User: The target is the bacterial cadmium resistance transcriptional regulatory protein CadC.

Target sequence: MPISEYELVMKAVGDGTRARILKLLENGELCVSDIRKVLFLGQSTVSQHLSLLRKAGLVDIRRQGRRSVYSLTACRSNRYAAPMLALLLGWLGDDSRVRADRRRLARLAKAGGSAPARPTDG

Starting antibody Fv: VH: EVQLVESGGGLVQPGGSLRLSCAASGFTISSYEMHWVRQAPGKGLEWVASINTNDGSTSYADSVKGRFTISADTSKNTAYLQMNSLRAEDTAVYYCARGPPTTKSSSKEYIGWLYWGQGTLVTVSS VL: DIQMTQSPSSLSASVGDRVTITCRASQSILLYLAWYQQKPGKAPKLLIYSATKLQSGVPSRFSGSRSGTDFTLTISSLQPEDFATYYCQQDLTGYPVTFGQGTKVEIK

Backbone model:
Amino acid sequence: MPISEYELVMKAVGDGTRARILKLLENGELCVSDIRKVLFLGQSTVSQHLSLLRKAGLVDIRRQGRRSVYSLTACRSNRYAAPMLALLLGWLGDDSRVRADRRRLARLAKAGGSAPARPTDG
Amino acid sequence: EVQLVESGGGLVQPGGSLRLSCAASGFTISSYEMHWVRQAPGKGLEWVASINTNDGSTSYADSVKGRFTISADTSKNTAYLQMNSLRAEDTAVYYCARGPPTTKSSSKEYIGWLYWGQGTLVTVSS
Amino acid sequence: DIQMTQSPSSLSASVGDRVTITCRASQSILLYLAWYQQKPGKAPKLLIYSATKLQSGVPSRFSGSRSGTDFTLTISSLQPEDFATYYCQQDLTGYPVTFGQGTKVEIK
Repeated sequence: MPISEYELVMKAVGDGTRARILKLLENGELCVSDIRKVLFLGQSTVSQHLSLLRKAGLVDIRRQGRRSVYSLTACRSNRYAAPMLALLLGWLGDDSRVRADRRRLARLAKAGGSAPARPTDG
Repeated sequence: EVQLVESGGGLVQPGGSLRLSCAASGFTISSYEMHWVRQAPGKGLEWVASINTNDGSTSYADSVKGRFTISADTSKNTAYLQMNSLRAEDTAVYYCARGPPTTKSSSKEYIGWLYWGQGTLVTVSS
Repeated sequence: DIQMTQSPSSLSASVGDRVTITCRASQSILLYLAWYQQKPGKAPKLLIYSATKLQSGVPSRFSGSRSGTDFTLTISSLQPEDFATYYCQQDLTGYPVTFGQGTKVEIK
């Protein structure tokens, strides 16, 4: 049902924390522990946000050893998800919290945390 | 084993019609987007049409809109391309391809357009 | 519509050379780009999906990268079997699918 898919995507992206998570995932897949460190949130809170994003078809999950890692969706389960993600790429780049989140992620990667996938990494 | 087999190509006069079939096996087409792509002799790949077989939505290249219709019969696990008002520039090998999954799944492994048929030749000539 | 500008249209290289092929999208397509190899008389073969992910069974000498709307296919050490034409493809939901015009790779 197109209107149900629309509602899921719009409700999912309408939250500031979930928007920040999506902006972080633009640079590659991340596990819950990296996301919570960047956003200063508890693991259960981050997992709840990721569950809502997954239900809306905005993120995919895969197992990496004992961890679950999340990425922006490559599936077509919701027709509004990928176009929304493409639009979001051009939005919020000037937001101070989004910029701070990106700087924290970059510092975490330098300190031996989970590195975001670079375009040249397979 | 996943397979796609195109059929229905042939020689047709301008203004004529053909229906191409893409019989799928080894997967259920209702779980994936299905696509038609054509390649004129000596030329590159050109997308023609797509169907999301789960919700029935379709899309078409501008060059074929109003003349071509993509459809699917899930009971036969087959996609179709009805081609009407054919023109010389429609001469090409026509491939069907399986696109991304359409079903909701956070754990489903994503594979791009991995499976293609071997193509069926359509020649539109006086 | 989203245009994919692929370059070069052809190239010649020796066995062992590093080869790069580029595609530029006319707007953001994020990660929704694939690379295909096609040999004469054959269907296209998927090499790279989601801009950077190597398809199972594809030799590791192939890699893909993304920087903004610029995408690159790299063959780190060209082999005789890599003689083929290569295509990039964008597949962003809601837009017509488009391919680059292709790059023919010839072995010297």

Model: The structures and effects described here are a model's predictions, plausible but unconfirmed by measurement.

User: Numbering each chain sequentially, with H: for heavy, L: for light and no prefix for the target, is H:E33Y likely to hurt the interaction?

Model: Yes, it is predicted to hurt, so H:E33 stays. This CDR-H1 glutamate rests against R76, while the tyrosine mutant cannot be placed reliably. An acid probably suits the arginine's positive charge better.

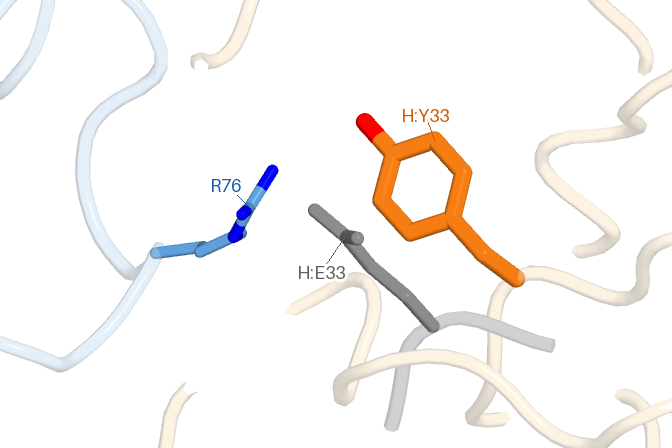
H:E33Y beside R76, with the old side chain gray, the new one orange and the target blue. Only one of the repeated predictions is pictured each time, with dashes for its possible hydrogen bonds; the text goes by what most predictions agree on, which may be fewer bonds.

User: Any binding penalty from L:T93Y?

Model: None; it's a predicted bonus, and the swap is kept. In CDR-L3, threonine hydrogen-bonds to R76 and touches R79 and P83. Tyrosine gives up that bond and P83 to lie against R76, N78 and R79. Its broad ring may offer the arginines a better surface.

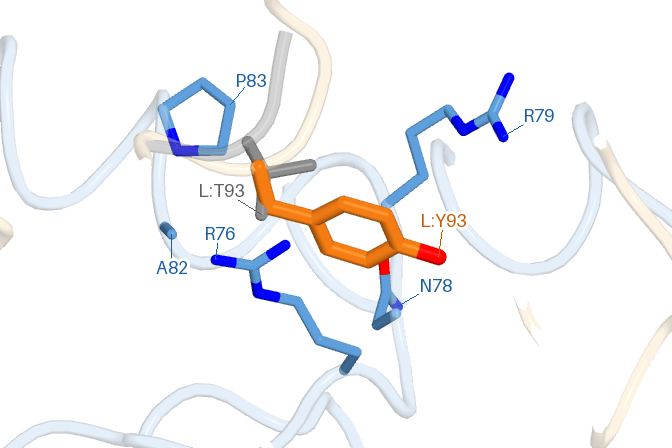
L:T93Y with R76, N78, R79 and P83.

User: Does the L:L30I mutant show enhanced affinity over the best design so far?

Model: No, predicted affinity is diminished, so leucine stays. From CDR-L1 it reaches a hydrophobic patch of L72, L85, A86 and L89. Isoleucine misses L72, perhaps because it branches nearer the backbone. L:Y93 also loses N78, and new contacts with T73 and N27 evidently don't compensate.

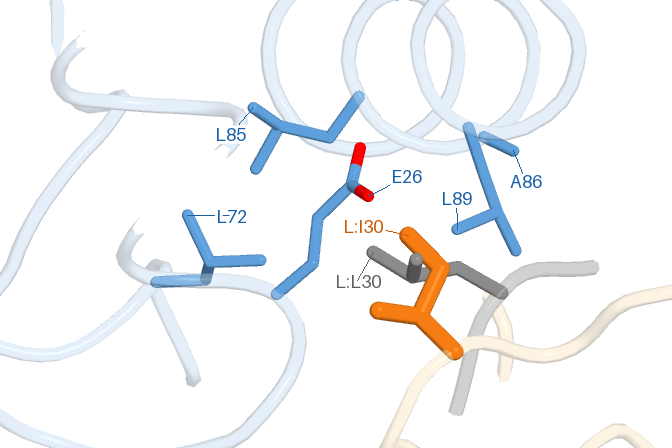
L:L30I with L72, L85, A86 and L89.

User: Does L:I29L hurt binding?

Model: No, it helps in the model and is carried forward. Either residue only grazes A86, but elsewhere H:P101 now meets C75, H:K108 meets R62 and L:R66 meets L89. The benefit may be indirect, through how CDR-L1 settles.

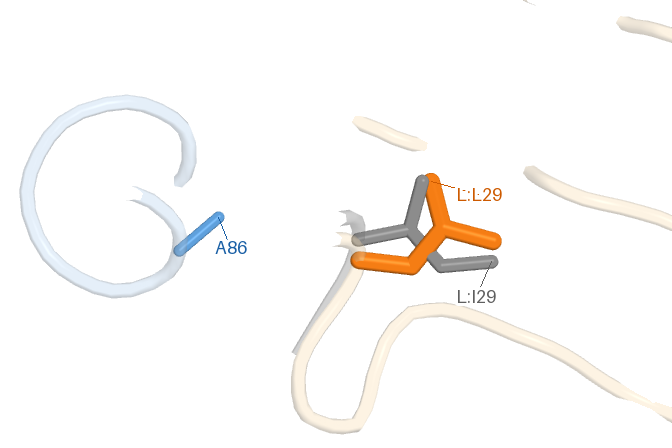
L:I29L beside A86.

User: Could L:L31F give the binder a tighter hold?

Model: Yes, a tighter hold is predicted, and this swap is kept too. Leucine merely brushes L72 and T73, whereas phenylalanine sits against L72. The larger ring plausibly extends CDR-L1's cover of the hydrophobic patch. L:Y95 also gains contact with P83.

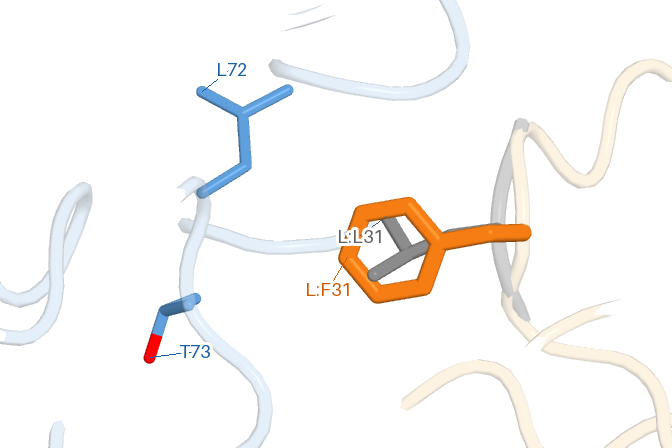
L:L31F with L72 and T73.

User: Is H:S106F likely to hurt the interaction?

Model: No, the modelled interaction stays about the same, so serine remains. This CDR-H3 residue skims I61, R62 and R63. Phenylalanine lies against R54 and I61, but the added contact brings no clear gain.

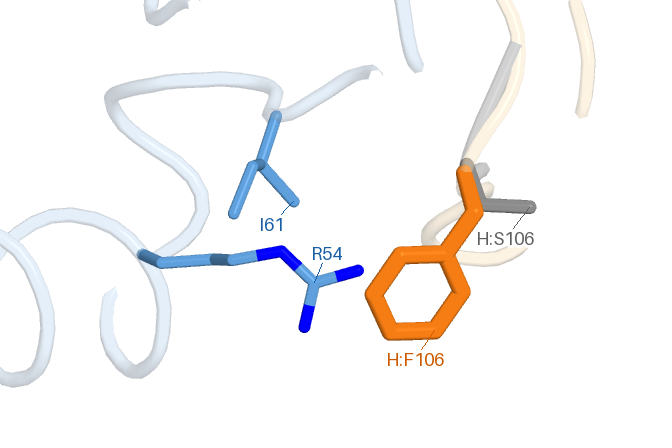
H:S106F with R54 and I61.

User: Any binding penalty from L:T52S?

Model: None predicted, and no bonus either, so it isn't kept. The CDR-L2 threonine hardly reaches T120 and D121, and serine makes no lasting contact. There seems to be little to lose here.

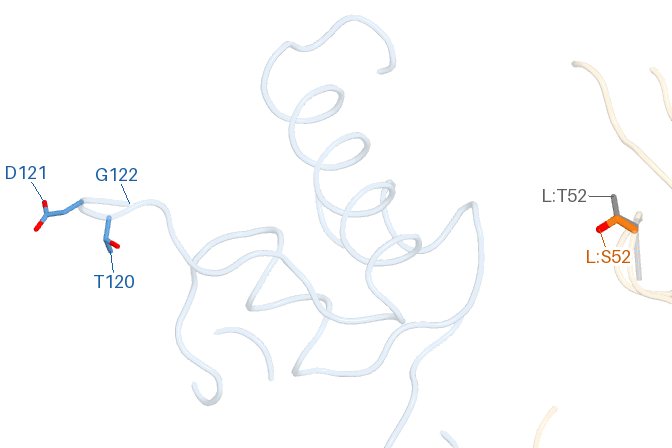
L:T52S near T120, D121 and G122.

User: Does H:S106F + H:E109V enhance affinity over the best design so far?

Model: No, computed affinity is comparable, and the pair is set aside. Phenylalanine replaces serine's glancing contacts with packing against I61. Valine keeps glutamate's contact with C75 and adds A74, without evident benefit.

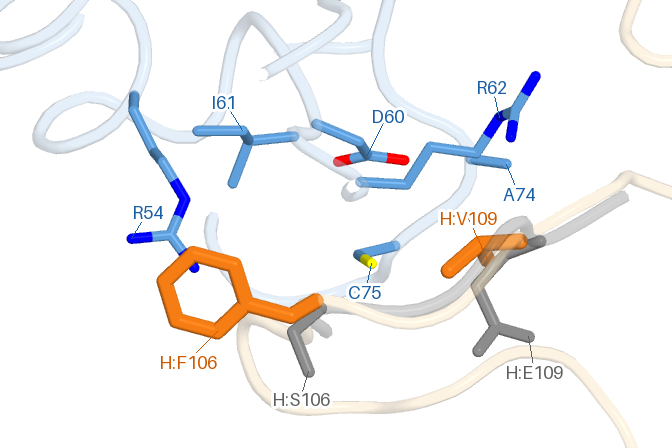
H:S106F + H:E109V with R54, I61, A74 and C75.

User: Does H:E109V alone hurt binding?

Model: No, predicted binding is essentially unchanged, and glutamate stays. Valine again adds A74, but H:P101 loses C75, and H:K108 leaves R62, shedding both packing and a like-charge encounter. These changes may cancel.

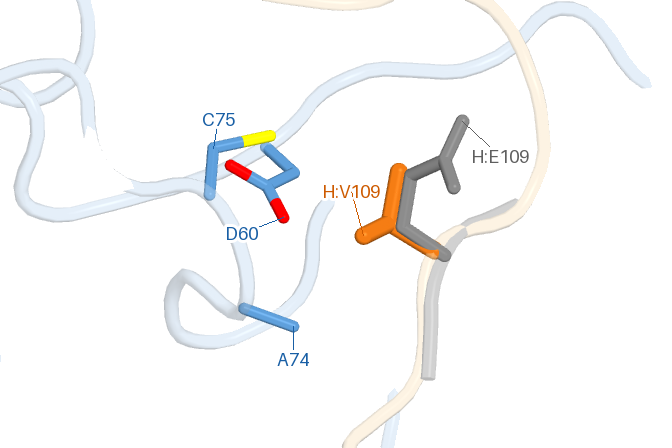
H:E109V with D60, A74 and C75.

User: Could H:S106W + H:S107E tighten the hold?

Model: No, the modelled hold stays similar, so neither is adopted. Both serines lightly touch the strand around I61 and R62. Tryptophan leans on I61, while glutamate finds no stable partner despite the nearby arginines. H:K108's charge is no longer close to R62, with no net gain.

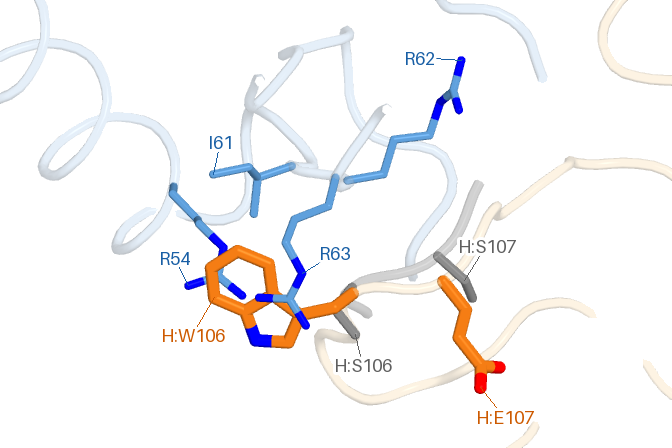
H:S106W + H:S107E with R54, I61, R62 and R63.

User: Is H:K108S + L:F31E likely to hurt the interaction?

Model: Yes, it is predicted to hurt badly, and both are dropped. Serine loses lysine's contact with R62, glutamate loses phenylalanine's with L72, and H:E109 comes off C75. Putting a charge by the hydrophobic patch is a plausible cause, but neither swap is examined alone.

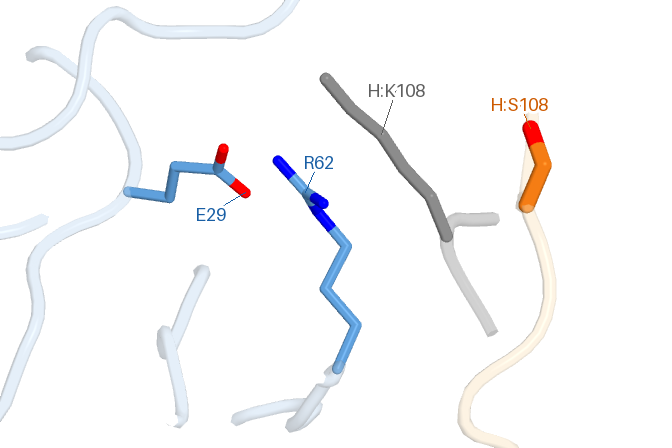
H:K108S with E29 and R62.

User: Any binding penalty from H:K104N + H:S106F?

Model: None; the pair is a predicted bonus and joins the best design so far. Lysine rests against R54 and K55. Asparagine instead hydrogen-bonds to R54 through both backbone and side chain, bonds to the backbone of I61, and nestles against D60 and I61. Phenylalanine covers R54 and I61, where serine only skimmed the strand. H:N52 and H:T102 gain hydrogen bonds to the backbones of R76 and S77, respectively, while H:P101 loses C75.

Since H:S106F alone is neutral, the gain appears to need asparagine, whose short amide can both donate and accept hydrogen bonds. The ring may still assist it.

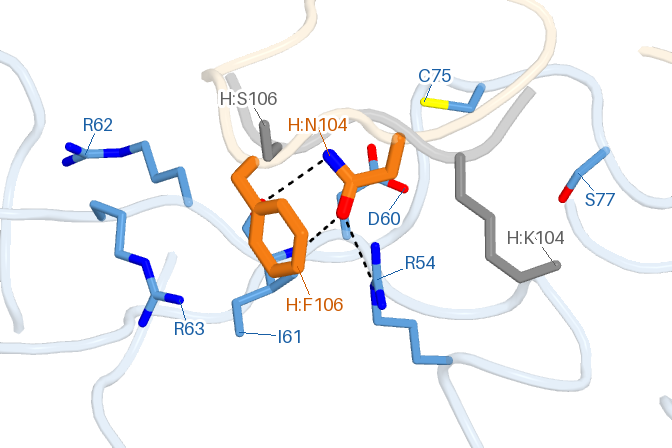
H:K104N + H:S106F with R54, D60, I61 and S77.

User: Does the H:S107I mutant show enhanced affinity over that design?

Model: No, predicted affinity is diminished, so serine stays. Serine brushes I61 and R62, isoleucine only R62. More tellingly, H:N104 loses its hydrogen bonds to R54 and I61, suggesting that the branched side chain shifts the loop.

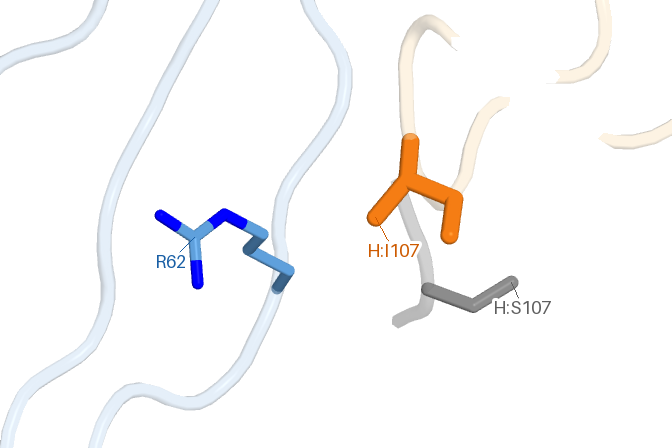
H:S107I near R62, with the old binder laid onto the new pose.

User: Does H:F106I hurt binding?

Model: Yes, it hurts in the model, and phenylalanine is retained. Isoleucine keeps I61 but trades R54 for R63. Although H:P101 regains C75, the H:N104 side chain loses its bonds to R54 and I61. The ring may therefore help position R54 for the asparagine.

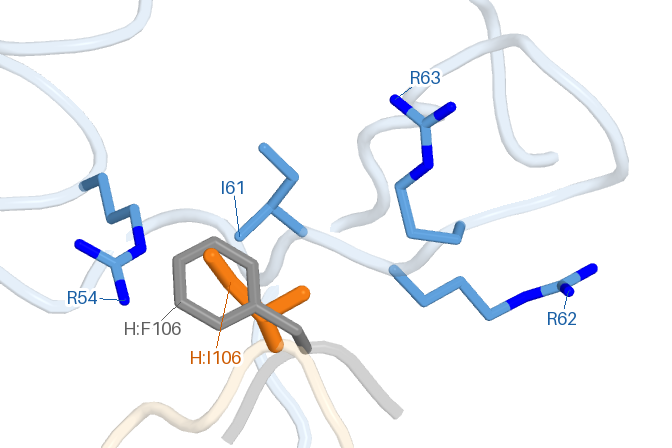
H:F106I with R54, I61, R62 and R63.

User: Could H:N104V give a tighter hold?

Model: No, a looser hold is predicted, so asparagine stays. Valine's side chain cannot hydrogen-bond, and the links to R54 and I61 give way to faint contacts with V59, D60, I61, C75 and S77. H:T102 also loses its bond to S77, and H:F106 comes off R54, as though the amide organizes its neighbours.

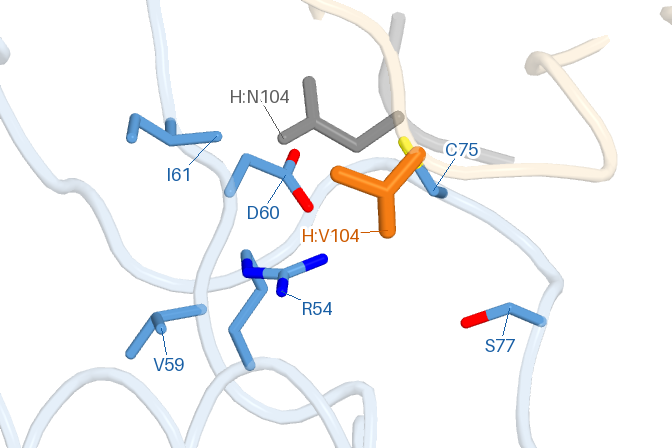
H:N104V with R54, V59, D60, I61, C75 and S77.

User: Is H:D55S likely to hurt the interaction?

Model: No, it is expected to stay about the same, and the swap isn't kept. The CDR-H2 aspartate sits near the similarly charged E5, while serine has no consistent contact. Any repulsion there seems to cost little.

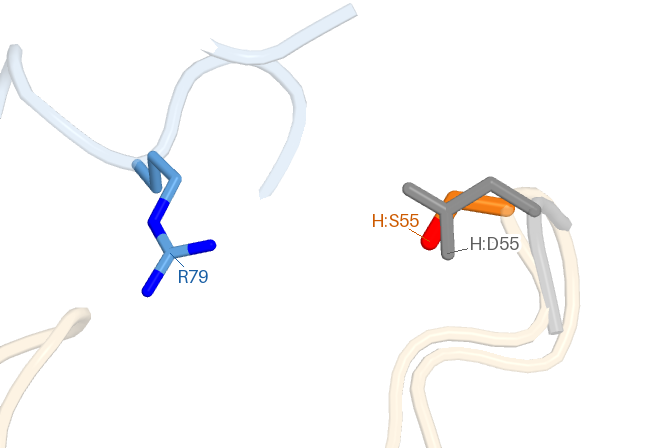
H:D55S near R79.

User: Which design is best overall?

Model: The one carrying H:K104N + H:S106F + L:I29L + L:L31F + L:T93Y, which is predicted to be far better than the start and has a confidently modelled interface.

Its sequence: VH: EVQLVESGGGLVQPGGSLRLSCAASGFTISSYEMHWVRQAPGKGLEWVASINTNDGSTSYADSVKGRFTISADTSKNTAYLQMNSLRAEDTAVYYCARGPPTTNSFSKEYIGWLYWGQGTLVTVSS VL: DIQMTQSPSSLSASVGDRVTITCRASQSLLFYLAWYQQKPGKAPKLLIYSATKLQSGVPSRFSGSRSGTDFTLTISSLQPEDFATYYCQQDLYGYPVTFGQGTKVEIK

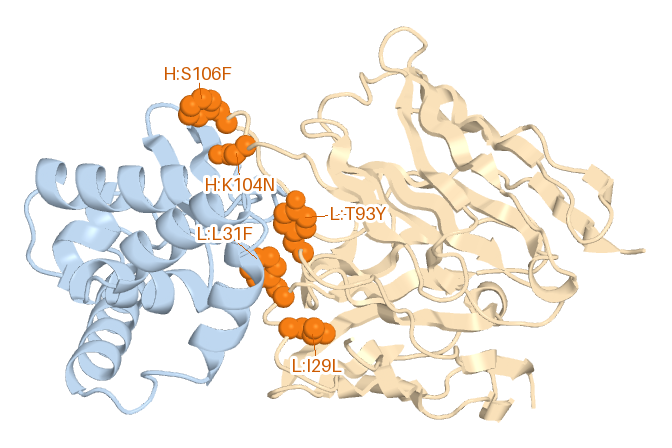
The whole final complex, with the target pale blue, the binder pale orange and side chains that differ from the start as orange spheres.

User: What does this target want from a binder?

Model: The predictions favor surrounding R76 with acids and a ring: salt bridges from H:E33 and L:D91, and L:Y93 across R76, N78 and R79. H:N52, H:P101 and H:T102 secure that target loop's backbone. For the hydrophobic patch of L72, L85 and L89, they favor L:L30 and L:F31, with L:L29 apparently helping indirectly. At R54 and I61, they favor the small amide of H:N104 together with the aromatic H:F106.

They argue against replacing H:E33 with tyrosine or L:L30 with isoleucine, and against valine at H:104 or isoleucine at H:106 or H:107, which disrupt the asparagine's hydrogen bonds. H:K108S + L:F31E is especially costly in the model. Extra hydrophobic contact from CDR-H3 does little by itself; the predicted gain there comes when packing and hydrogen bonds arrive together.